The starting design was an 81-residue minibinder modelled against a DUF2889 domain-containing protein from Geobacter.

Target: MDGFQRNITFSIGRAADHAIVMTATMVDRFHDLAVETTVEPDTLAIRAIRADFARSPTGNCRKIQARLDLLVGTPVGKGLTRKIFETLGGGEGCGNLRMLLLGSLPLAINARVSEGAENVWEMLDTIHHELHGTCVGYSAPPAAYDDRNGQTWKGATT

Starting binder: NDDDFDITITVNISYPKNDDDDDDEITVTIIVIITDGDGNTVITTYTYKFPVKKGMINDDDDEDDIAAVAIFYLAGLFFLF

A model of the two together, with the target as the first chain:
């Protein structure tokens, strides 16, 4: 088989009522699927999840909307990963959707902790400050995103 | 509104051809784009190569797939788990 490409995109924005809206897509040779998740702005409880399989193999991830509905009301936070695996586990072609949710749902926390920020640098500083020490990946900023300094991210204004 | 942000994270996963080549290597490219309400934009790019089996991503466990974990850890800013 020739090599192939898989593209995953996460987008985060706000609805008019300030709910956090996250869109995750996966596109490759065999799949074109999307998930839209709406999360309450204050509690981070999942309000709705809708999956769209524009292009997928027949029988892929059957009954997915019924499974996704079981996640409604669950707050984004501790224990969400386990609930996603319990709800979407079993290897019935739902693995790609599970990846999209695991990648996108924690971003609701980033959106909430940054909602008072005035610019991108303050937002990044807030996220690093609030999330520092919660996992290894938050211990150092990405080196390439701050062209003004060229070495390390310096959004801190304390 | 000057408090609104647009966040886009693009992850490209490139799988090598499944020939008789012993070098099975996945290339992962992550592009993070953040734009604030004033139009200020920060773009961050990461590229990683992993020696793994072609066409397989193990997603049965949230920490089992080294490539998936590395992608989200190295984006750094957006994952709690």
């Amino acid at each position: 088989m020739d090599g192939f490409q898989r593209n995953i995109t996460f987008s985060i924005g706000r609805a008019a009522d300030h709910a956090i809206v996250m869109t995750a897509t996966m596109v490759d040779r065999f799949h074109d699927l999307a998930v839209e998740t709406t999360v309450e702005p204050d509690t981070l409880a999942i309000r709705a999840i809708r999956a769209d399989f524009a292009r997928s193999p027949t029988g892929n991830c059957r009954k997915i909307q019924a499974r996704l509905d079981l996640l409604v009301g669950t707050p984004v936070g501790k224990g969400l990963t386990r609930k996603i695996f319990e709800t979407l586990g079993g290897g019935e072609g739902c693995g790609n959707l599970r990846m999209l949710l695991l990648g996108s749902l924690p971003l609701a926390i980033n959106a909430r902790v940054s909602e008072g920020a005035e610019n991108v640098w303050e937002m990044l500083d807030t996220i690093h400050h609030e999330l520092h020490g919660t996992c290894v990946g938050y211990s150092a900023p990405p080196a390439a995103y701050d062209d003004r300094n060229g070495q390390t991210w310096k959004g801190a204004t304390t | 509104n000057d408090d609104d942000f647009d966040i886009t994270i693009t992850v490209n996963i490139s799988y090598p051809k499944n020939d008789d080549d012993d070098d099975d290597e996945i290339t992962v490219t992550i592009i993070v784009i953040i734009t604030d309400g004033d139009g200020n934009t920060v773009i961050t790019t990461y590229t990683y190569k992993f020696p793994v089996k072609k066409g397989m991503i193990n997603d049965d466990d949230d920490e089992d797939d080294i490539a998936a974990v590395a992608i989200f850890y190295l984006a750094g800013l957006f994952f709690l788990f």

The binder's first strand paired with the target's strand from F4 to I12 through backbone hydrogen bonds. Binder F5, I34, D36 and V42 gathered around target V120, while the binder's tail, F79 to F81, lay against the target helix bearing P106 and I109. All structures and binding changes here were computed, not measured.

## Round 1

The mutations were I to T at position 9, V to G at position 11 and L to H at position 80. The first two sites paired with target F10 and I8, and L80 touched target I109 and L131. The variant was predicted to bind far worse and was dropped. No reliable pose emerged. Glycine favors strands poorly and may have loosened the pairing, though all three changes removed hydrophobic surface.

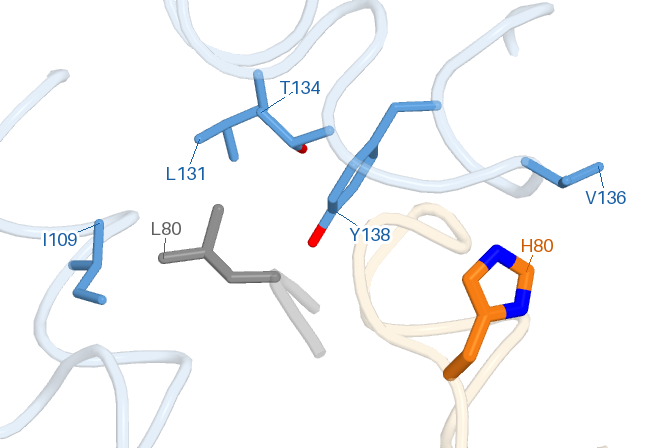
L to H at position 80, overlaid on the earlier pose near target I109 and L131, with the old side chain gray, the new one orange and target residues blue. Only one of the repeated predictions is pictured each time, with dashes for its possible hydrogen bonds; the discussion ignores those that don't recur across predictions.

## Round 2

This round changed D to N at position 3, I to L at position 13 and L to I at position 77. I13 paired with target R6, L77 grazed target L131 and Y138, and D3 had no lasting contact. Predicted binding was about the same, so the parent sequence stayed. L13 kept the pairing and packed against target R6 and I8, but lost contacts with target L124 and I109 may have offset that.

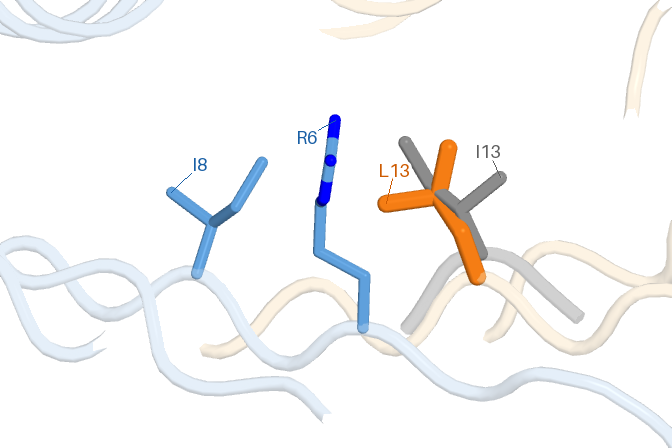
I to L at position 13, with target R6 and I8.

## Round 3

Next came D to E at position 62, away from the interface, and L to R at position 77, at its fringe near target L131. The predicted effect was neutral, and neither was kept. E62 remained free and R77 only brushed target L131 and T134, suggesting that little depended on either site.

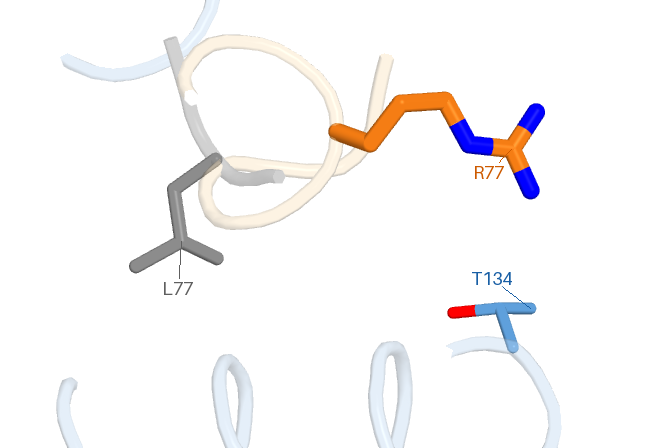
L to R at position 77 near target T134, with the old binder overlaid on the new pose.

## Round 4

The first strand took V to I at position 11 and S to A at position 14. V11 paired with target I8, and S14 hydrogen-bonded to target Q5. This variant outperformed in silico and became the parent sequence. I11 added side-chain packing against target I8, and binder I71 now reached target F10 and G103. A14 gave up the hydrogen bond, so the larger, strand-favoring isoleucine seemed the likelier contributor.

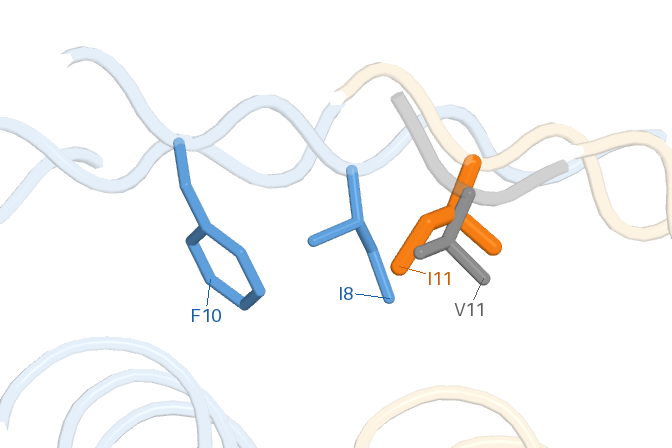
V to I at position 11, with target I8 and F10.

## Round 5

The mutations were D to W at position 4, D to K at position 36 and D to L at position 64. D4 touched target R14, D36 bonded to the backbone of target V120, and D64 formed a salt bridge with target R6. The result was a poorer predicted binder and was set aside. W4 still touched target R14, but K36 moved to target E118 and L64 lost contact. Losing two specific polar interactions probably hurt.

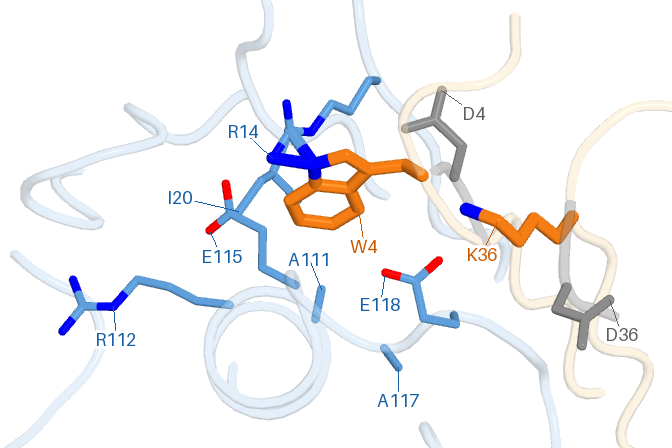
D to K at position 36 and D to W at position 4, with target R14, A117 and E118.

## Round 6

The binder's helix received D to A at position 65, which made no steady contact, and A to E at position 67, which rested on target M99. The predicted effect was negative, and the parent sequence stood. E67 formed a salt bridge with target R6 but no longer packed on target M99. A charged group may have been a poor trade beside that methionine.

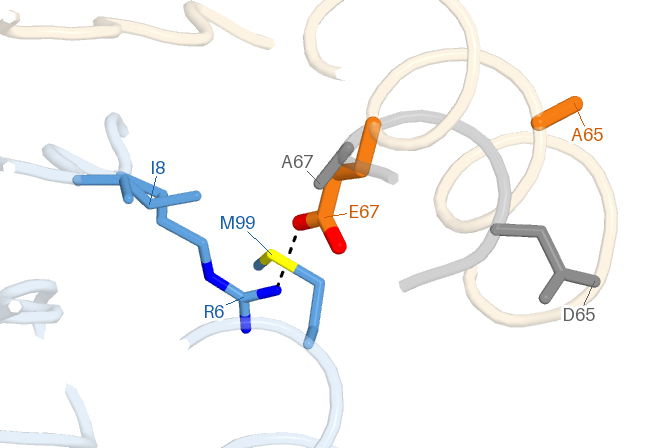
A to E at position 67 and D to A at position 65, with target R6, I8 and M99.

## Round 7

This variant had I to L at position 9, I to Q at position 71 and F to Y at position 78. I9 packed against target F10 and L107, I71 against target F10, M99 and G103, and F78 skimmed target N110 and I127. It was inferior by the score and was discarded. L9 lost target L107, while Q71 and Y78 made no stable contacts. Thinner coverage of this hydrophobic patch was a plausible cause.

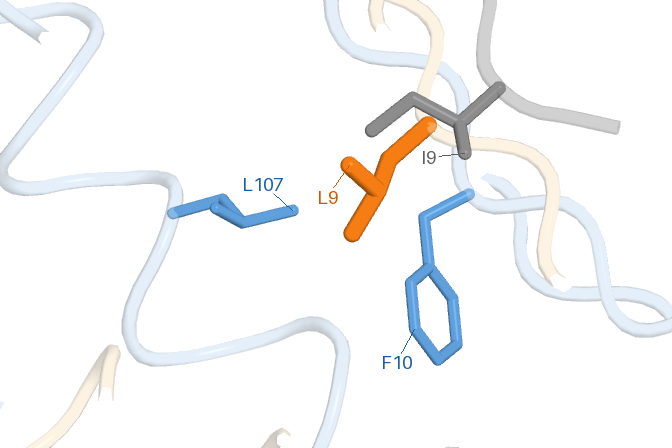
I to L at position 9, with target F10 and L107.

## Round 8

The changes were D to K at position 2, T to I at position 8 and A to T at position 67. D2 was free, T8 grazed target T9 to S11, and A67 sat on target M99. The variant was predicted to bind better, and all three were carried forward. K2 and I8 added no contacts, but T67 hydrogen-bonded to target R6 while keeping target M99. Threonine's hydroxyl and methyl apparently served both neighbors, as glutamate had not.

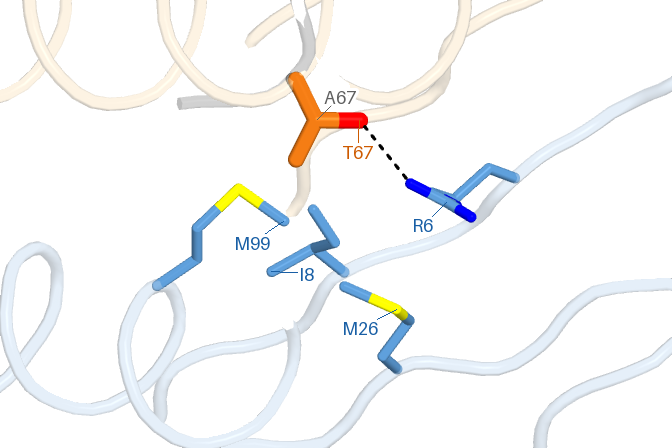
A to T at position 67, with target R6, I8, M26 and M99.

## Round 9

Here the mutations were L to A at position 77, F to Y at position 79 and F to Q at position 81. Only F79 had steady contacts, with target I109 and L131. Performance in silico was essentially unchanged, and the parent sequence remained. Y79 made only glancing contacts and the other two none, suggesting that the tail contributed little at this stage.

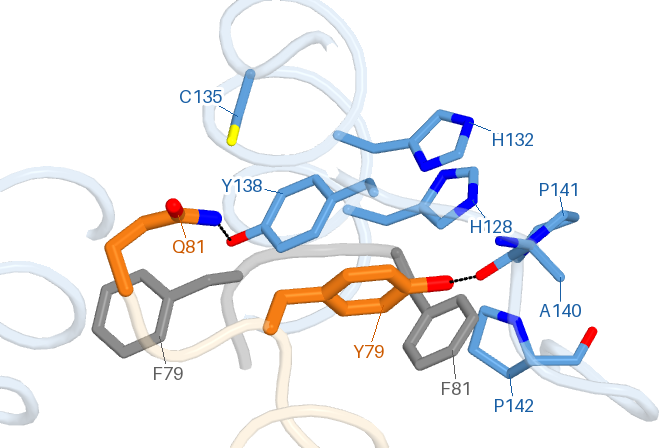
F to Y at position 79 and F to Q at position 81, with target H132, C135 and Y138.

## Round 10

This round paired I to N at position 43, which brushed target G150 and T152, with F to S at position 79, which lay on target I109 and L131. The variant was about level by the score and was not adopted. N43 lost contact, S79 still touched target L131, and binder F78 picked up target I127. The tail seemed able to rearrange around the missing ring.

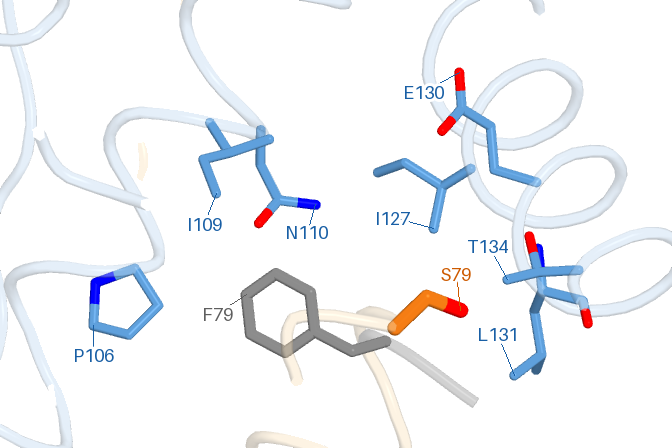
F to S at position 79, with target I109, I127 and L131.

## Round 11

The mutations were I to S at position 13, G to T at position 39 and E to L at position 63. I13 paired with target R6, G39 was free, and E63 formed a salt bridge with target R6 while lying near target D28. The predicted effect was strongly negative, so none was kept. S13 stayed paired, L63 only grazed target F4, and binder D36 lost its bond to target V120. Serine may have weakened the strand, though the lost salt bridge could also have mattered.

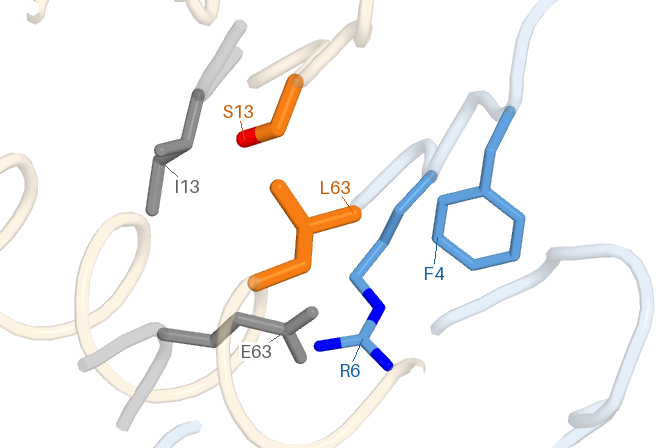
I to S at position 13 and E to L at position 63, with target F4 and R6.

## Round 12

Next were F to I at position 50, E to I at position 63 and F to D at position 72. Only E63 met the target, attracted by R6 but close to the like charge of D28. This was a better predicted binder and became the parent sequence. I63 packed against target R6, while I50 and D72 stayed clear. Relieving the repulsion may have helped, and the dispensable salt bridge made serine the stronger suspect in round 11.

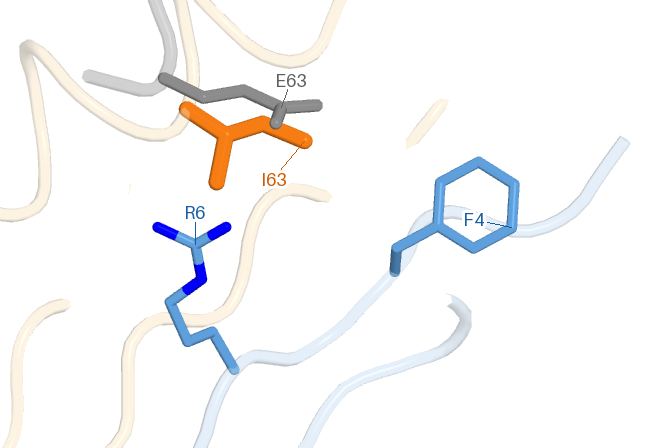
E to I at position 63, with target F4 and R6.

## Round 13

This variant carried I to K at position 7 and D to E at position 60. I7 paired with target I12 and packed against target M123, and D60 brushed target F30 and H31. It underperformed badly in silico and was dropped. K7 kept those contacts and added hydrogen bonds to target N110 and S114, while E60 grazed target R6. Binder I9 lost its packing on target F10, and binder D36 its bond to target V120, but why was unclear.

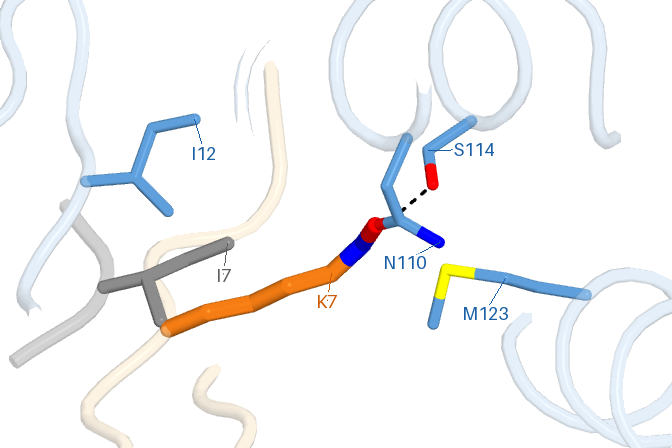
I to K at position 7, with target I12, N110, S114 and M123.

## Round 14

The mutations were I to R at position 7, A to L at position 68 and L to F at position 80. I7 lay against target I12 and M123, while A68 and L80 skimmed target M99 and P106, respectively. Predicted binding hardly moved, and the parent sequence stayed. R7 kept its contacts and bonded to target S114, L68 packed on target M99, and F80 lost contact. Positive charge at position 7 was therefore unlikely to explain round 13 by itself.

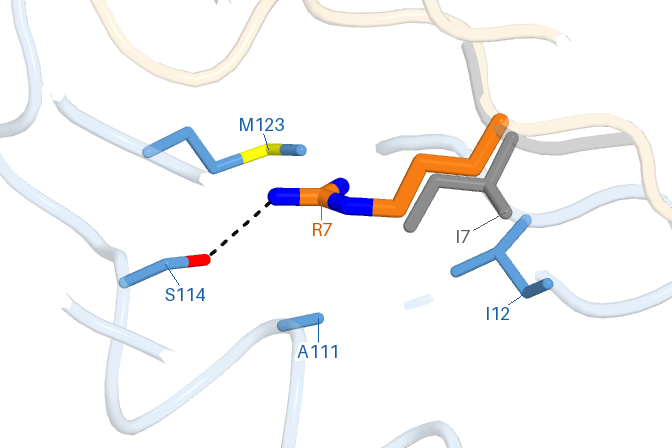
I to R at position 7, with target I12, A111, S114 and M123.

## Round 15

This round combined I to S at position 11, paired with target I8, and L to F at position 77, which grazed target Y145. The variant was far inferior by the score and was discarded. S11 added a hydrogen bond to the backbone of target I8, but binder I9 stopped packing on target F10. Since position 77 had tolerated other substitutions, losing the hydrophobic strand residue was the probable cause.

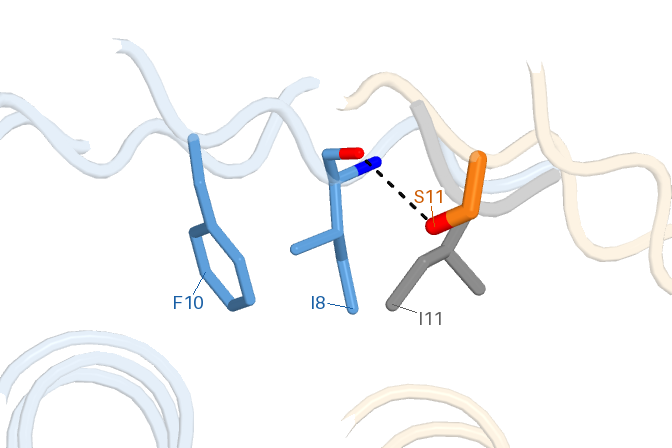
I to S at position 11, with target I8 and F10.

## Round 16

The changes were I to V at position 11, N to Y at position 12 and F to L at position 79. I11 paired with target I8, N12 hydrogen-bonded to target Q5 and N7, and F79 touched target L107 and N110. A much poorer predicted binder resulted, and it was not kept. V11 stayed paired, L79 moved to target P106, and Y12 packed on target N7 without either hydrogen bond. Those lost bonds may have compounded the reversal of round 4's isoleucine.

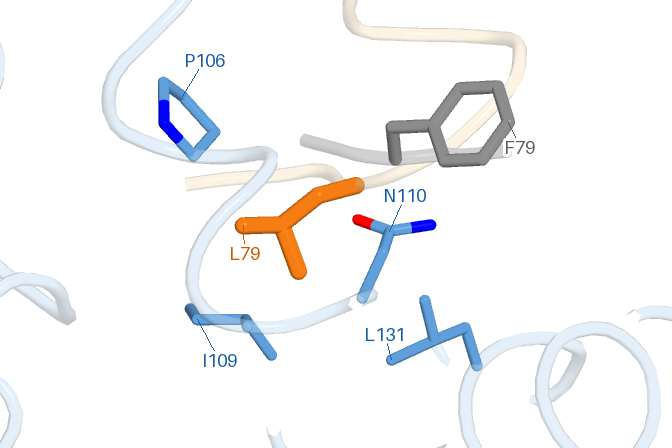
F to L at position 79 near target P106, I109 and N110, with the old binder overlaid on the new pose.

## Round 17

This variant had I to R at position 11, N to S at position 12 and L to M at position 80. The old residues met target I8, target Q5 and N7, and, lightly, target P106, respectively. It was predicted to bind far worse, leaving the parent sequence in place. The binder adopted a different pose, with R11 near target R148, S12 free and M80 near target F85. Changing two adjacent central residues probably disrupted the strand pairing.

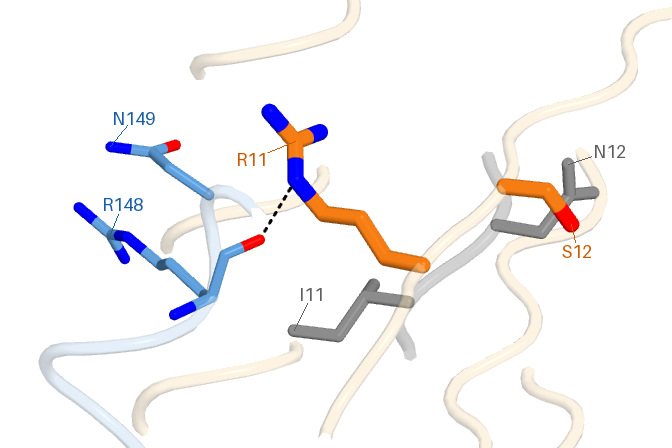
I to R at position 11 and N to S at position 12, with target R148 and N149 and the old binder overlaid on the new pose.

## Round 18

The helix took I to N at position 71, which packed on target M99, and L to M at position 74, which packed on target F10. The variant underperformed in silico and was set aside. M74 kept target F10 and added target G103, while N71 traded packing for a bond to the backbone of target M99. As in round 7, an amide seemed ill-suited to this hydrophobic spot.

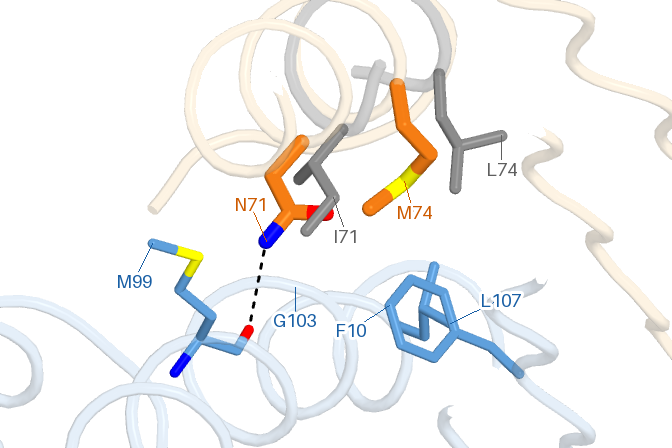
I to N at position 71 and L to M at position 74, with target F10, M99 and G103.

## Round 19

The mutations were D to L at position 60, which brushed target F30 and H31, and A to K at position 75, which touched target Y138. The predicted effect was positive, and both were kept. K75 lost contact, but L60 packed against target F4, F30 and H31, and binder I63 reached target M1. These rings probably suited leucine better than either acidic residue.

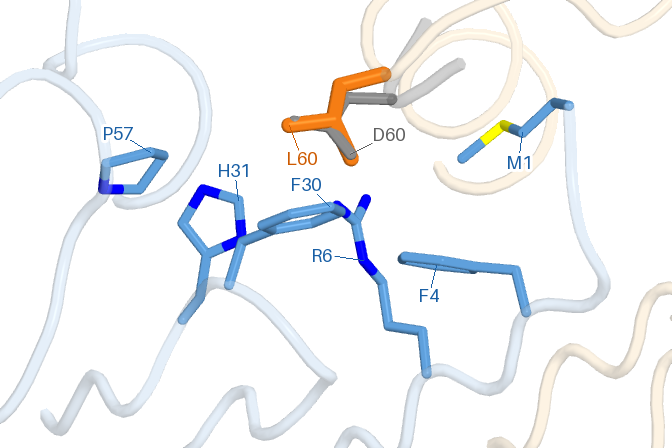
D to L at position 60, with target F4, F30 and H31.

## What the target wants

The best design combined rounds 4, 8, 12 and 19. It was predicted to bind far better than the start, with a confidently modelled interface.

Final binder: NKDDFDIIITINIAYPKNDDDDDDEITVTIIVIITDGDGNTVITTYTYKIPVKKGMINDLDDIDDITAVAIDYLKGLFFLF

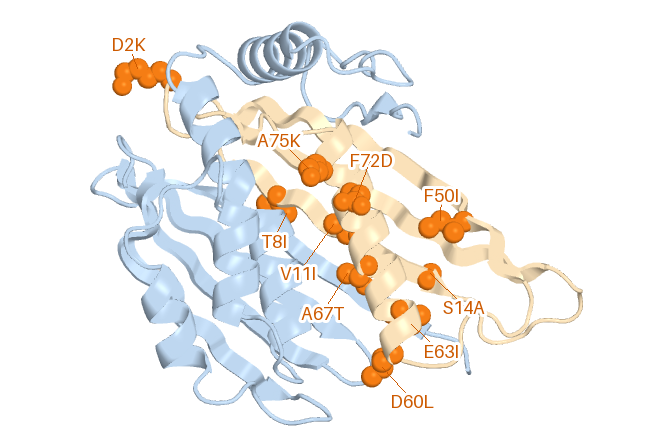
The whole final complex, with the target pale blue, the binder pale orange and side chains that differ from the start as orange spheres.

Mutations always came in groups, so individual preferences remain inferences. The predictions favor a binder strand paired along target F4 to I12, with isoleucine at binder positions 9 and 11, isoleucine or leucine at 13, and asparagine at 12 for target Q5 and N7. Binder F5, I34 and V42 supply hydrophobic packing around target V120, and D36 bonds to its backbone.

On the binder's helix, the predictions favor hydrophobic L60 and I63 near target F4, D64 and T67 between target R6 and M99, and hydrophobic residues at 71 and 74 for target M99 and F10. The tail packed well in the final model but had tolerated several substitutions. The predictions argue against glycine, serine or arginine at 11, serine at 13, glutamate at 67 and amides at 71, and against trading hydrophobic packing for an extra polar bond.